The target is an S24 family peptidase from Gammaproteobacteria. The site considered here combines several of its beta strands with neighboring helical segments.

Target sequence: MQEPKPNYGELSRYKDFTEEFALIPGYRIQVSAGHGSLNPDQLEPTRHLAFRRKWLKYRGFKEKDLAIVWAKGDSMEPTIHNNDTLVVNMERKKPSDGHIYIFRNGDELFVKRYQSMLGTWRLISDNSFYSDLDIPKEEQHQFEVVGQVVHIAKDLGD

The starting design, a 63-residue minibinder: MLEFDEEDDEDGEPVAYLYIRVDPDDPDNIKVRLMGSFDNLDPDEREQLKEFMKEALREELKR

Modelled complex:
């Protein structure tokens, strides 16, 4: 049943998937203000997103540094809504003002905006219903910066 | 005569990516959804891209 058909234009450029797209692992780990556990040693990706390598190059991202997670809850509304897709750059572990990060404290994962206040970390919920958390310098070692949220994909395309 | 390659995207264009899910009950059943703008492809080319990606991904997504 196979007929030889000529490849035309754009389709011939997809002969090698890995040359056009980078495959980024996605973990169905809900990042919330409450309970949640990220165990990287035992996590298996359940989804993948394939981004064009041109886009990664344009953004200055390295494929190996990226992971996908999904938001749970509303603590970062209106910036991040429940079930939004978060692209995380795990190489960016030194937080800088105004950017959004995934933090870990023990078994808990948080998505917060970071602000430095003379050595104190202020973890900001964009939803004003939630209180900010100030972490003094002597307590910061209890927290891990997992990575920076560098892109939010919202499923509005239907 | 190409002077350069891979610098032709604009900042203002929506990101385009593929969302990929493997059915946990049927690993050969790979679901692919085109996310964002693929306006440079007509509907037949979009379906061809999906099928191409499913075939290529079986080897990449094996455990």
């Amino acid at each position: 049943m196979q007929e030889p058909k000529p490849n035309y234009g754009e389709l011939s450029r997809y002969k090698d998937f890995t040359e056009e797209f980078a495959l980024i692992p996605g973990y169905r780990i809900q990042v919330s203000a409450g309970h949640g556990s990220l165990n990287p040693d035992q996590l298996e990706p359940t989804r993948h997103l394939a981004f064009r390598r041109k886009w990664l190059k344009y953004r200055g991202f390295k494929e190996k540094d990226l992971a996908i997670v999904w938001a749970k809850g509303d603590s970062m509304e209106p910036t991040i809504h429940n079930n939004d897709t978060l692209v995380v750059n795990m190489e960016r572990k030194k937080p800088s003002d105004g950017h959004i990060y995934i933090f870990r404290n023990g078994d808990e994962l948080f998505v917060k905006r970071y602000q430095s206040m003379l050595g104190t970390w202020r973890l900001i919920s964009d939803n004003s219903f939630y209180s900010d958390l100030d972490i003094p310098k002597e307590e910061q070692h209890q927290f891990e910066v997992v990575g920076q949220v560098v892109h939010i994909a919202k499923d509005l395309g239907d | 005569m190409l002077e350069f390659d891979e610098e032709d995207d604009e900042d203002g264009e929506p990101v385009a990516y593929l969302y990929i899910r493997v059915d946990p009950d049927d690993p050969d059943n790979i679901k692919v959804r085109l996310m964002g703008s693929f306006d440079n492809l007509d509907p037949d080319e979009r379906e061809q891209l999906k099928e191409f990606m499913k075939e290529a991904l079986r080897e990449e997504l094996k455990r």

Every structure below was predicted, and every verdict on binding was computed from those structures rather than measured.

The first variant carried F52S, in the binder's helix, and its predicted interaction was far stronger than that of the start. With phenylalanine here, the binder could not be placed on the target with confidence. With serine it settled into position, S52 resting against target F17 and hydrogen bonding to that residue's backbone. The bulky ring may have kept the helix from approaching closely, whereas a small side chain left room. This variant became the working design.

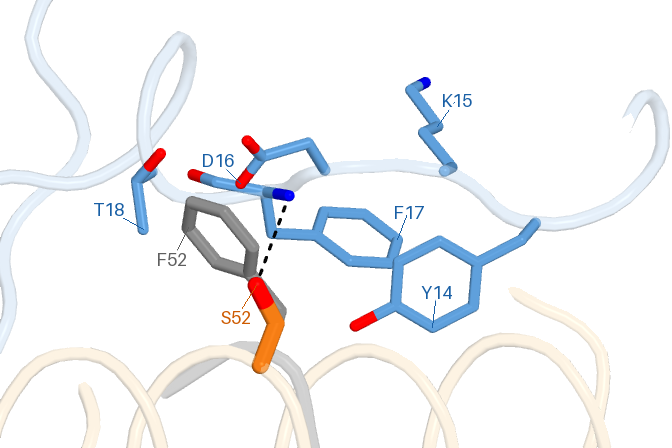
Binder mutation F52S, with the old side chain in gray, the new one in orange, and target Y14, K15, D16, F17 and T18 in blue. Only one of the repeated predictions is pictured each time, with dashes for its possible hydrogen bonds; a bond that most other predictions lack is treated as absent in the text.

After E45N, also in the helix, predicted affinity fell sharply. The glutamate had only grazed target F17, and the shorter, neutral asparagine found no lasting partner. The binder shifted, gaining contacts elsewhere but losing helix contacts with target F17, T18 and F21. The glutamate's own faint contact does not explain so large a drop.

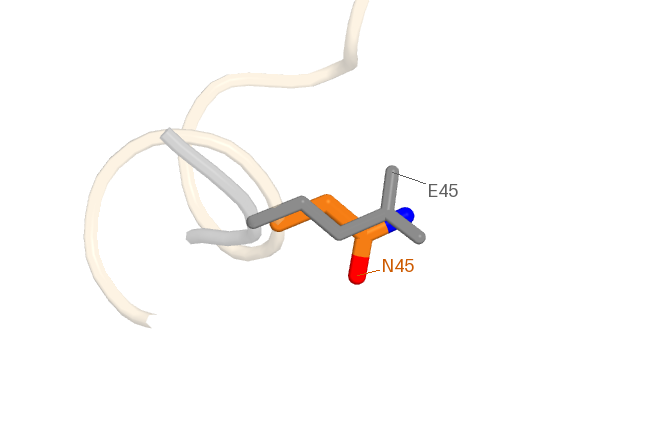
A close view of E45N in the binder.

The L49V variant showed much poorer predicted binding. Leucine at this binder helix position had reached both target F17 and F21, while valine, a carbon shorter, reached only F17. In the altered pose, binder V15 also came away from target F51, W55 and H151. Spanning the two aromatic rings appeared to take leucine's length.

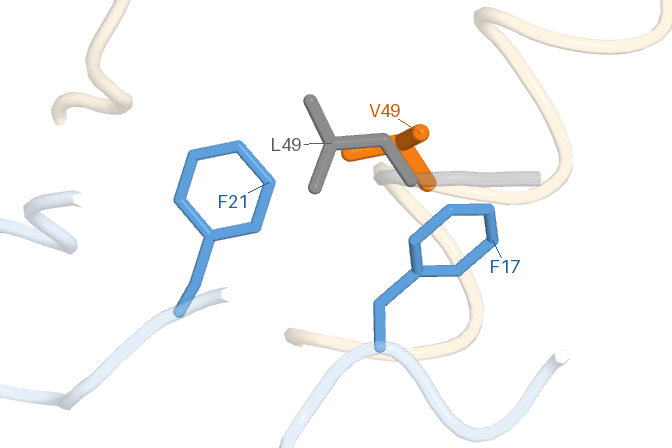
Binder mutation L49V beside target F17 and F21.

Modelled binding was reduced after A16L, in a binder loop. Alanine had brushed target R52, and the larger leucine only skimmed A50, F51 and R52. The binder moved, separating its F38 from target F21 and breaking the S52 hydrogen bond. The extra hydrophobic bulk seemingly had no pocket to fill.

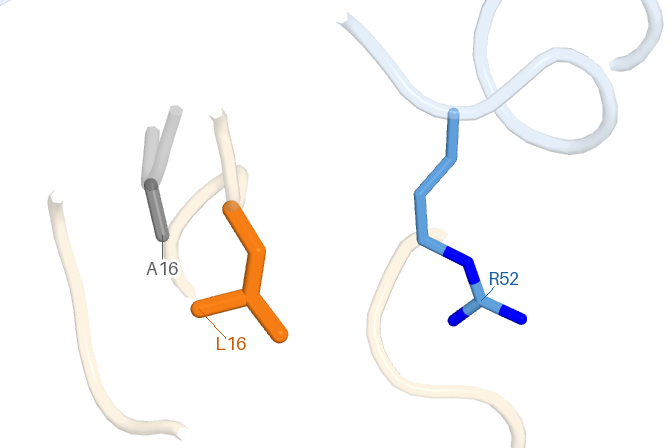
Binder mutation A16L with target R52.

Once L57I was introduced into the helix, the design was predicted to be a far weaker binder. Leucine had rested on target H48, but isoleucine met F17 instead, and other helix contacts with target F17, T18 and F21 were lost as the pose changed. The two side chains are the same size, so isoleucine's branch close to the backbone was a likely cause.

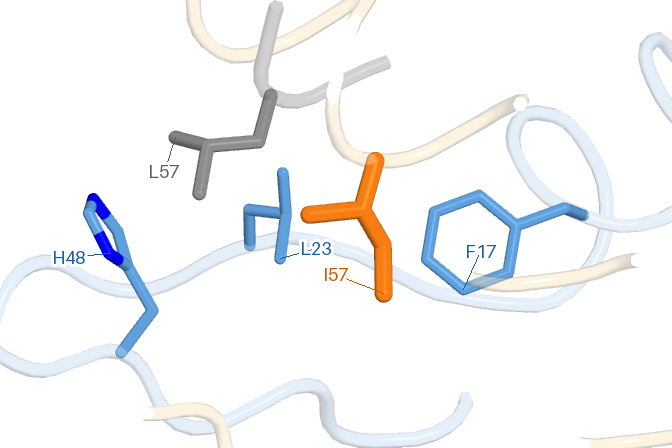
Binder mutation L57I with target F17, L23 and H48.

For the loop mutation E6D, the computed call was that binding stayed about flat. Glutamate had lightly touched target Y58, and aspartate, with the same charge on a shorter arm, made no steady contact. Little seemed to depend on that touch. The working design still carried F52S alone.

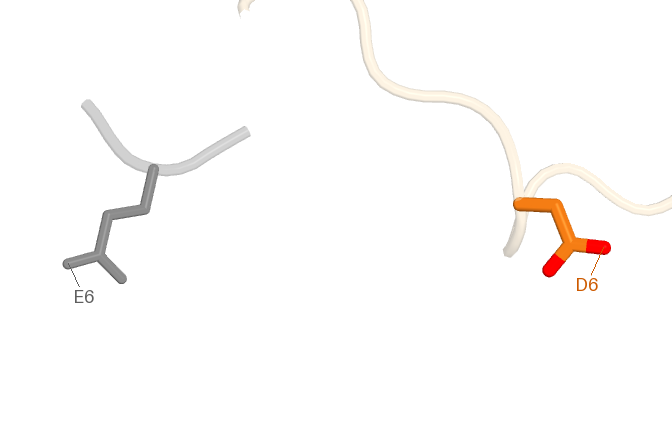
A close view of E6D in the binder.

The interaction made by the F38Y variant lost a great deal of predicted strength against the working design. Phenylalanine in this binder loop had lain against target F21, which tyrosine hardly reached. The binder repositioned, and despite a new salt bridge from its R33 to target D155, its L49 left both F17 and F21. The added hydroxyl may have been hard to accommodate at this oily patch.

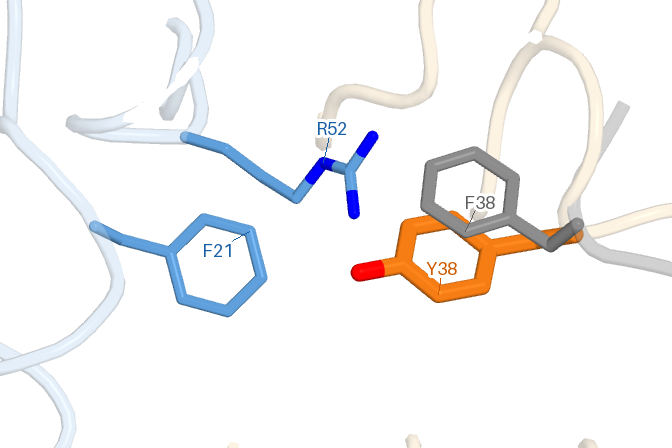
Binder mutation F38Y with target F21 and R52.

Expected affinity after F38D was also greatly reduced. Where phenylalanine had met target F21, aspartate left the complex with no reliable arrangement. A small, charged group is a poor partner for an aromatic face, and both replacements were consistent with a preference for a nonpolar ring here.

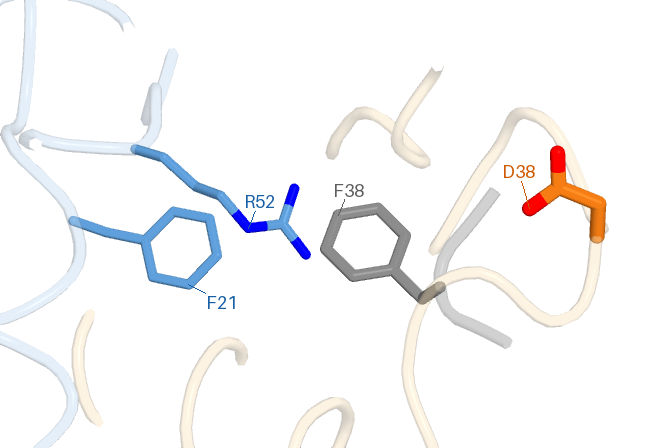
Binder mutation F38D with target F21 and R52.

The Y19F variant, altered in the binder's first strand, showed poorer binding in the prediction. Tyrosine had lain against target R47 and L49 and hydrogen bonded to R47. Phenylalanine kept the packing and also reached target D155, but had no hydroxyl for that bond. The nearby binder loop made new contacts through G12 and P14 while V15 lost its hold. The hydroxyl probably helped keep the strand in position.

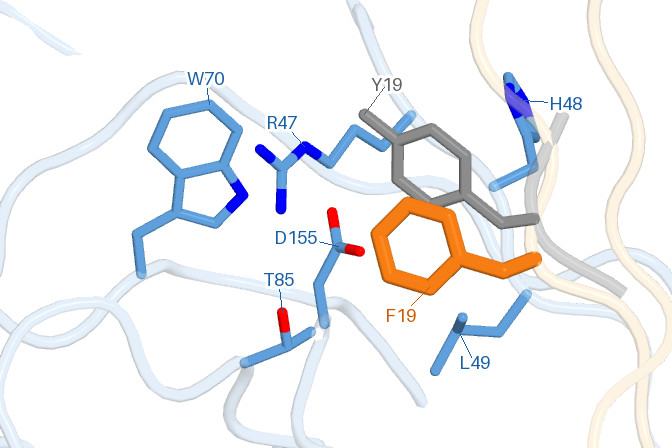
Binder mutation Y19F among target R47, H48, L49, W70, T85 and D155.

Computed binding dropped steeply after L18R, on the same strand. Leucine had nestled against target F21 and A50, with its backbone hydrogen bonded to that of A50. The arginine variant could not be confidently placed. Arginine can make the same backbone bond, so the likelier problem was a long, charged side chain in a hydrophobic space.

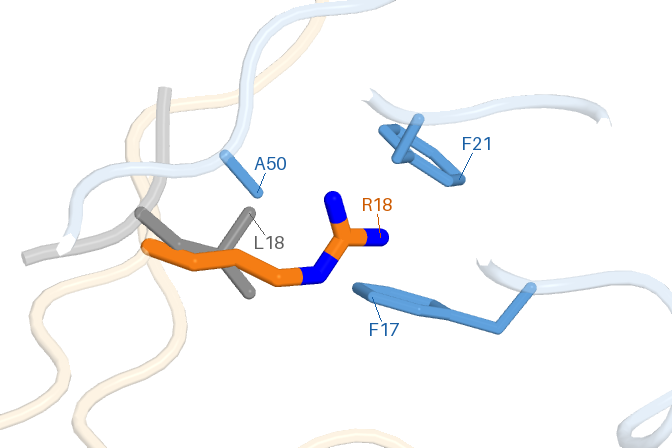
Binder mutation L18R with target F17, F21 and A50.

With L49F in its helix, the design became a much weaker predicted binder. In place of leucine's contacts with target F17 and F21, phenylalanine met Y8 in a shifted pose, and binder V15 again lost its partners. Hydrophobicity alone was apparently not enough, and the rigid ring may have been too large for leucine's place.

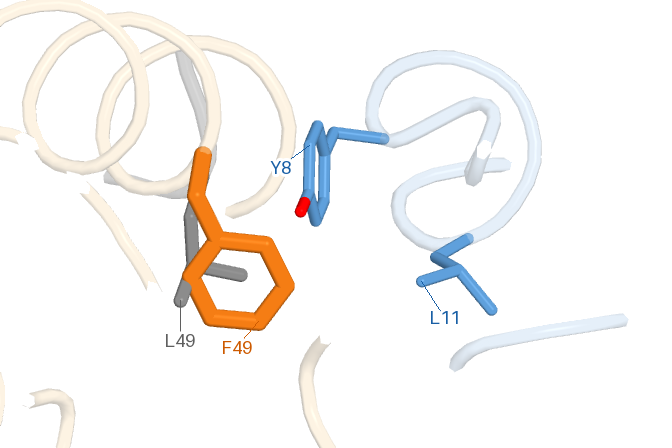
Binder mutation L49F with target Y8 and L11.

The call for L49Q was that modelled binding went far down. Glutamine held on to neither target F17 nor F21 and found no stable substitute. The binder moved, and its L18 also left F21. Since smaller, larger and polar replacements all fared badly, this position seemed to need both the shape and the nonpolar character of leucine.

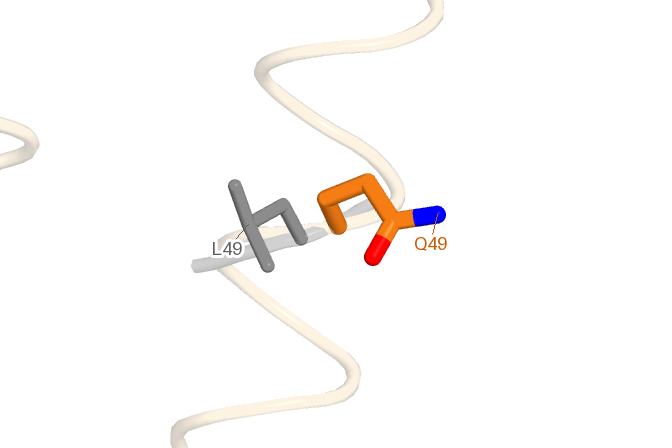
A close view of L49Q in the binder.

The Y17A variant made a far weaker predicted interaction than the working design. This tyrosine on the binder's first strand had covered target L49, F51 and A153, and with alanine no dependable pose emerged. A methyl group presumably could not replace a broad ring across that hydrophobic surface.

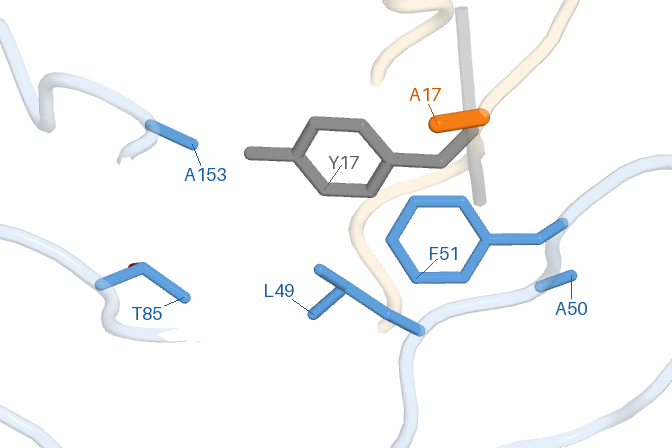
Binder mutation Y17A with target L49, A50, F51, T85 and A153.

Predicted affinity after M53V, in the helix, was much lower. Methionine had stretched across target F17, T18, F21 and A50, of which valine kept only F17. As the binder shifted, its L18 and L49 both lost target F21. Valine branches next to the backbone, which suits helices poorly and may have made an awkward fit here.

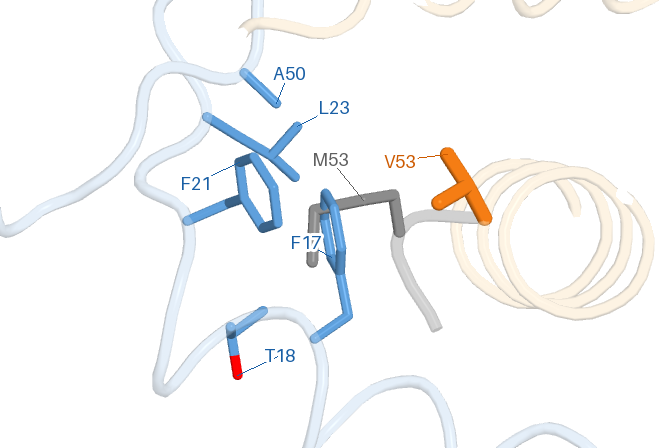
Binder mutation M53V with target F17, T18, F21, L23 and A50.

Once M53L was introduced, the design was again expected to bind far more weakly. Methionine's broad reach gave way to a complex too uncertain for contacts to be read. Leucine is similar in size and comfortable in helices, so its forked, less adaptable shape was a plausible culprit.

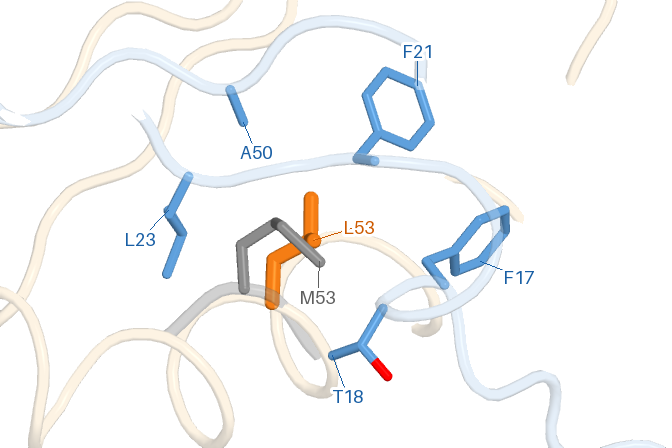
Binder mutation M53L with target F17, T18, F21, L23 and A50.

For M53A, the prediction was that binding went up. Alanine retained only target F17 from methionine's partners, but the binder resettled so that its L18 and A56 also met that ring. Binder L18 gave up its packing against target A50, binder F38 left F21, and S52 lost its hydrogen bond, so that bond was evidently dispensable.

Unlike in the valine variant, binder L18 and L49 both stayed on target F21. One reading fits all the residues tried here: flexible methionine could mold itself to the surface and tiny alanine let its neighbors close around F17, while branched valine and leucine did neither. M53A joined the working design.

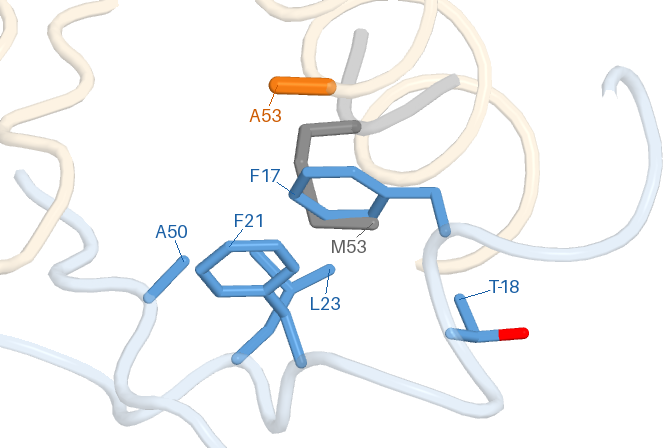
Binder mutation M53A with target F17, T18, F21, L23 and A50.

The best design of the series therefore combined F52S and M53A. It ranked far above the start in predicted binding and had a confidently modelled interface.

Its sequence: MLEFDEEDDEDGEPVAYLYIRVDPDDPDNIKVRLMGSFDNLDPDEREQLKESAKEALREELKR

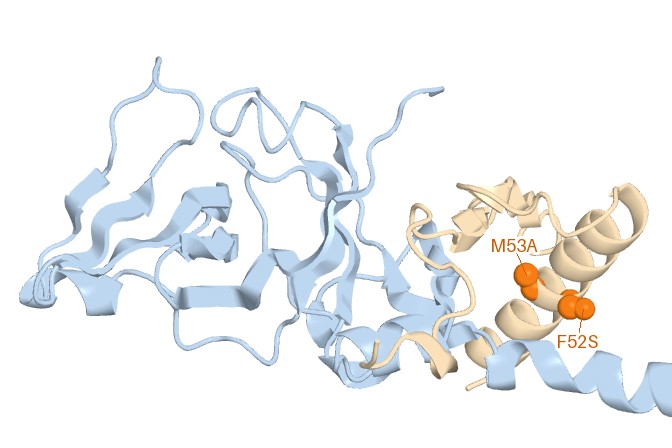
The whole final complex, with the target in pale blue, the binder in pale orange, and the changed binder side chains S52 and A53 as orange spheres.

Against this target, the predictions favored a binder strand that paired with the target's own, joining the backbones of binder L18 and I20 to target A50 and H48. Along that strand they favored a broad aromatic at 17 to cover target L49, F51 and A153, a nonpolar leucine at 18 against target F17 and F21, and a tyrosine at 19 to hydrogen bond with target R47. In the preceding loop, binder V15 sat against target F51, W55 and H151, and binder D9 formed a salt bridge with target R52, though neither was varied.

On the binder's helix, the predictions favored leucine at 49 to span target F17 and F21, leucine at 57 against target H48, and small side chains around target F17: serine at 52 and alanine at 53, alongside the unvaried A56. They disfavored a bulky ring at binder position 52, branched residues at 53, arginine at 18, polar replacements for F38, asparagine in place of E45, and trimming either strand tyrosine. Even conservative swaps of the helix leucines were predicted to be costly, suggesting that this hydrophobic surface was selective about shape as well as chemistry.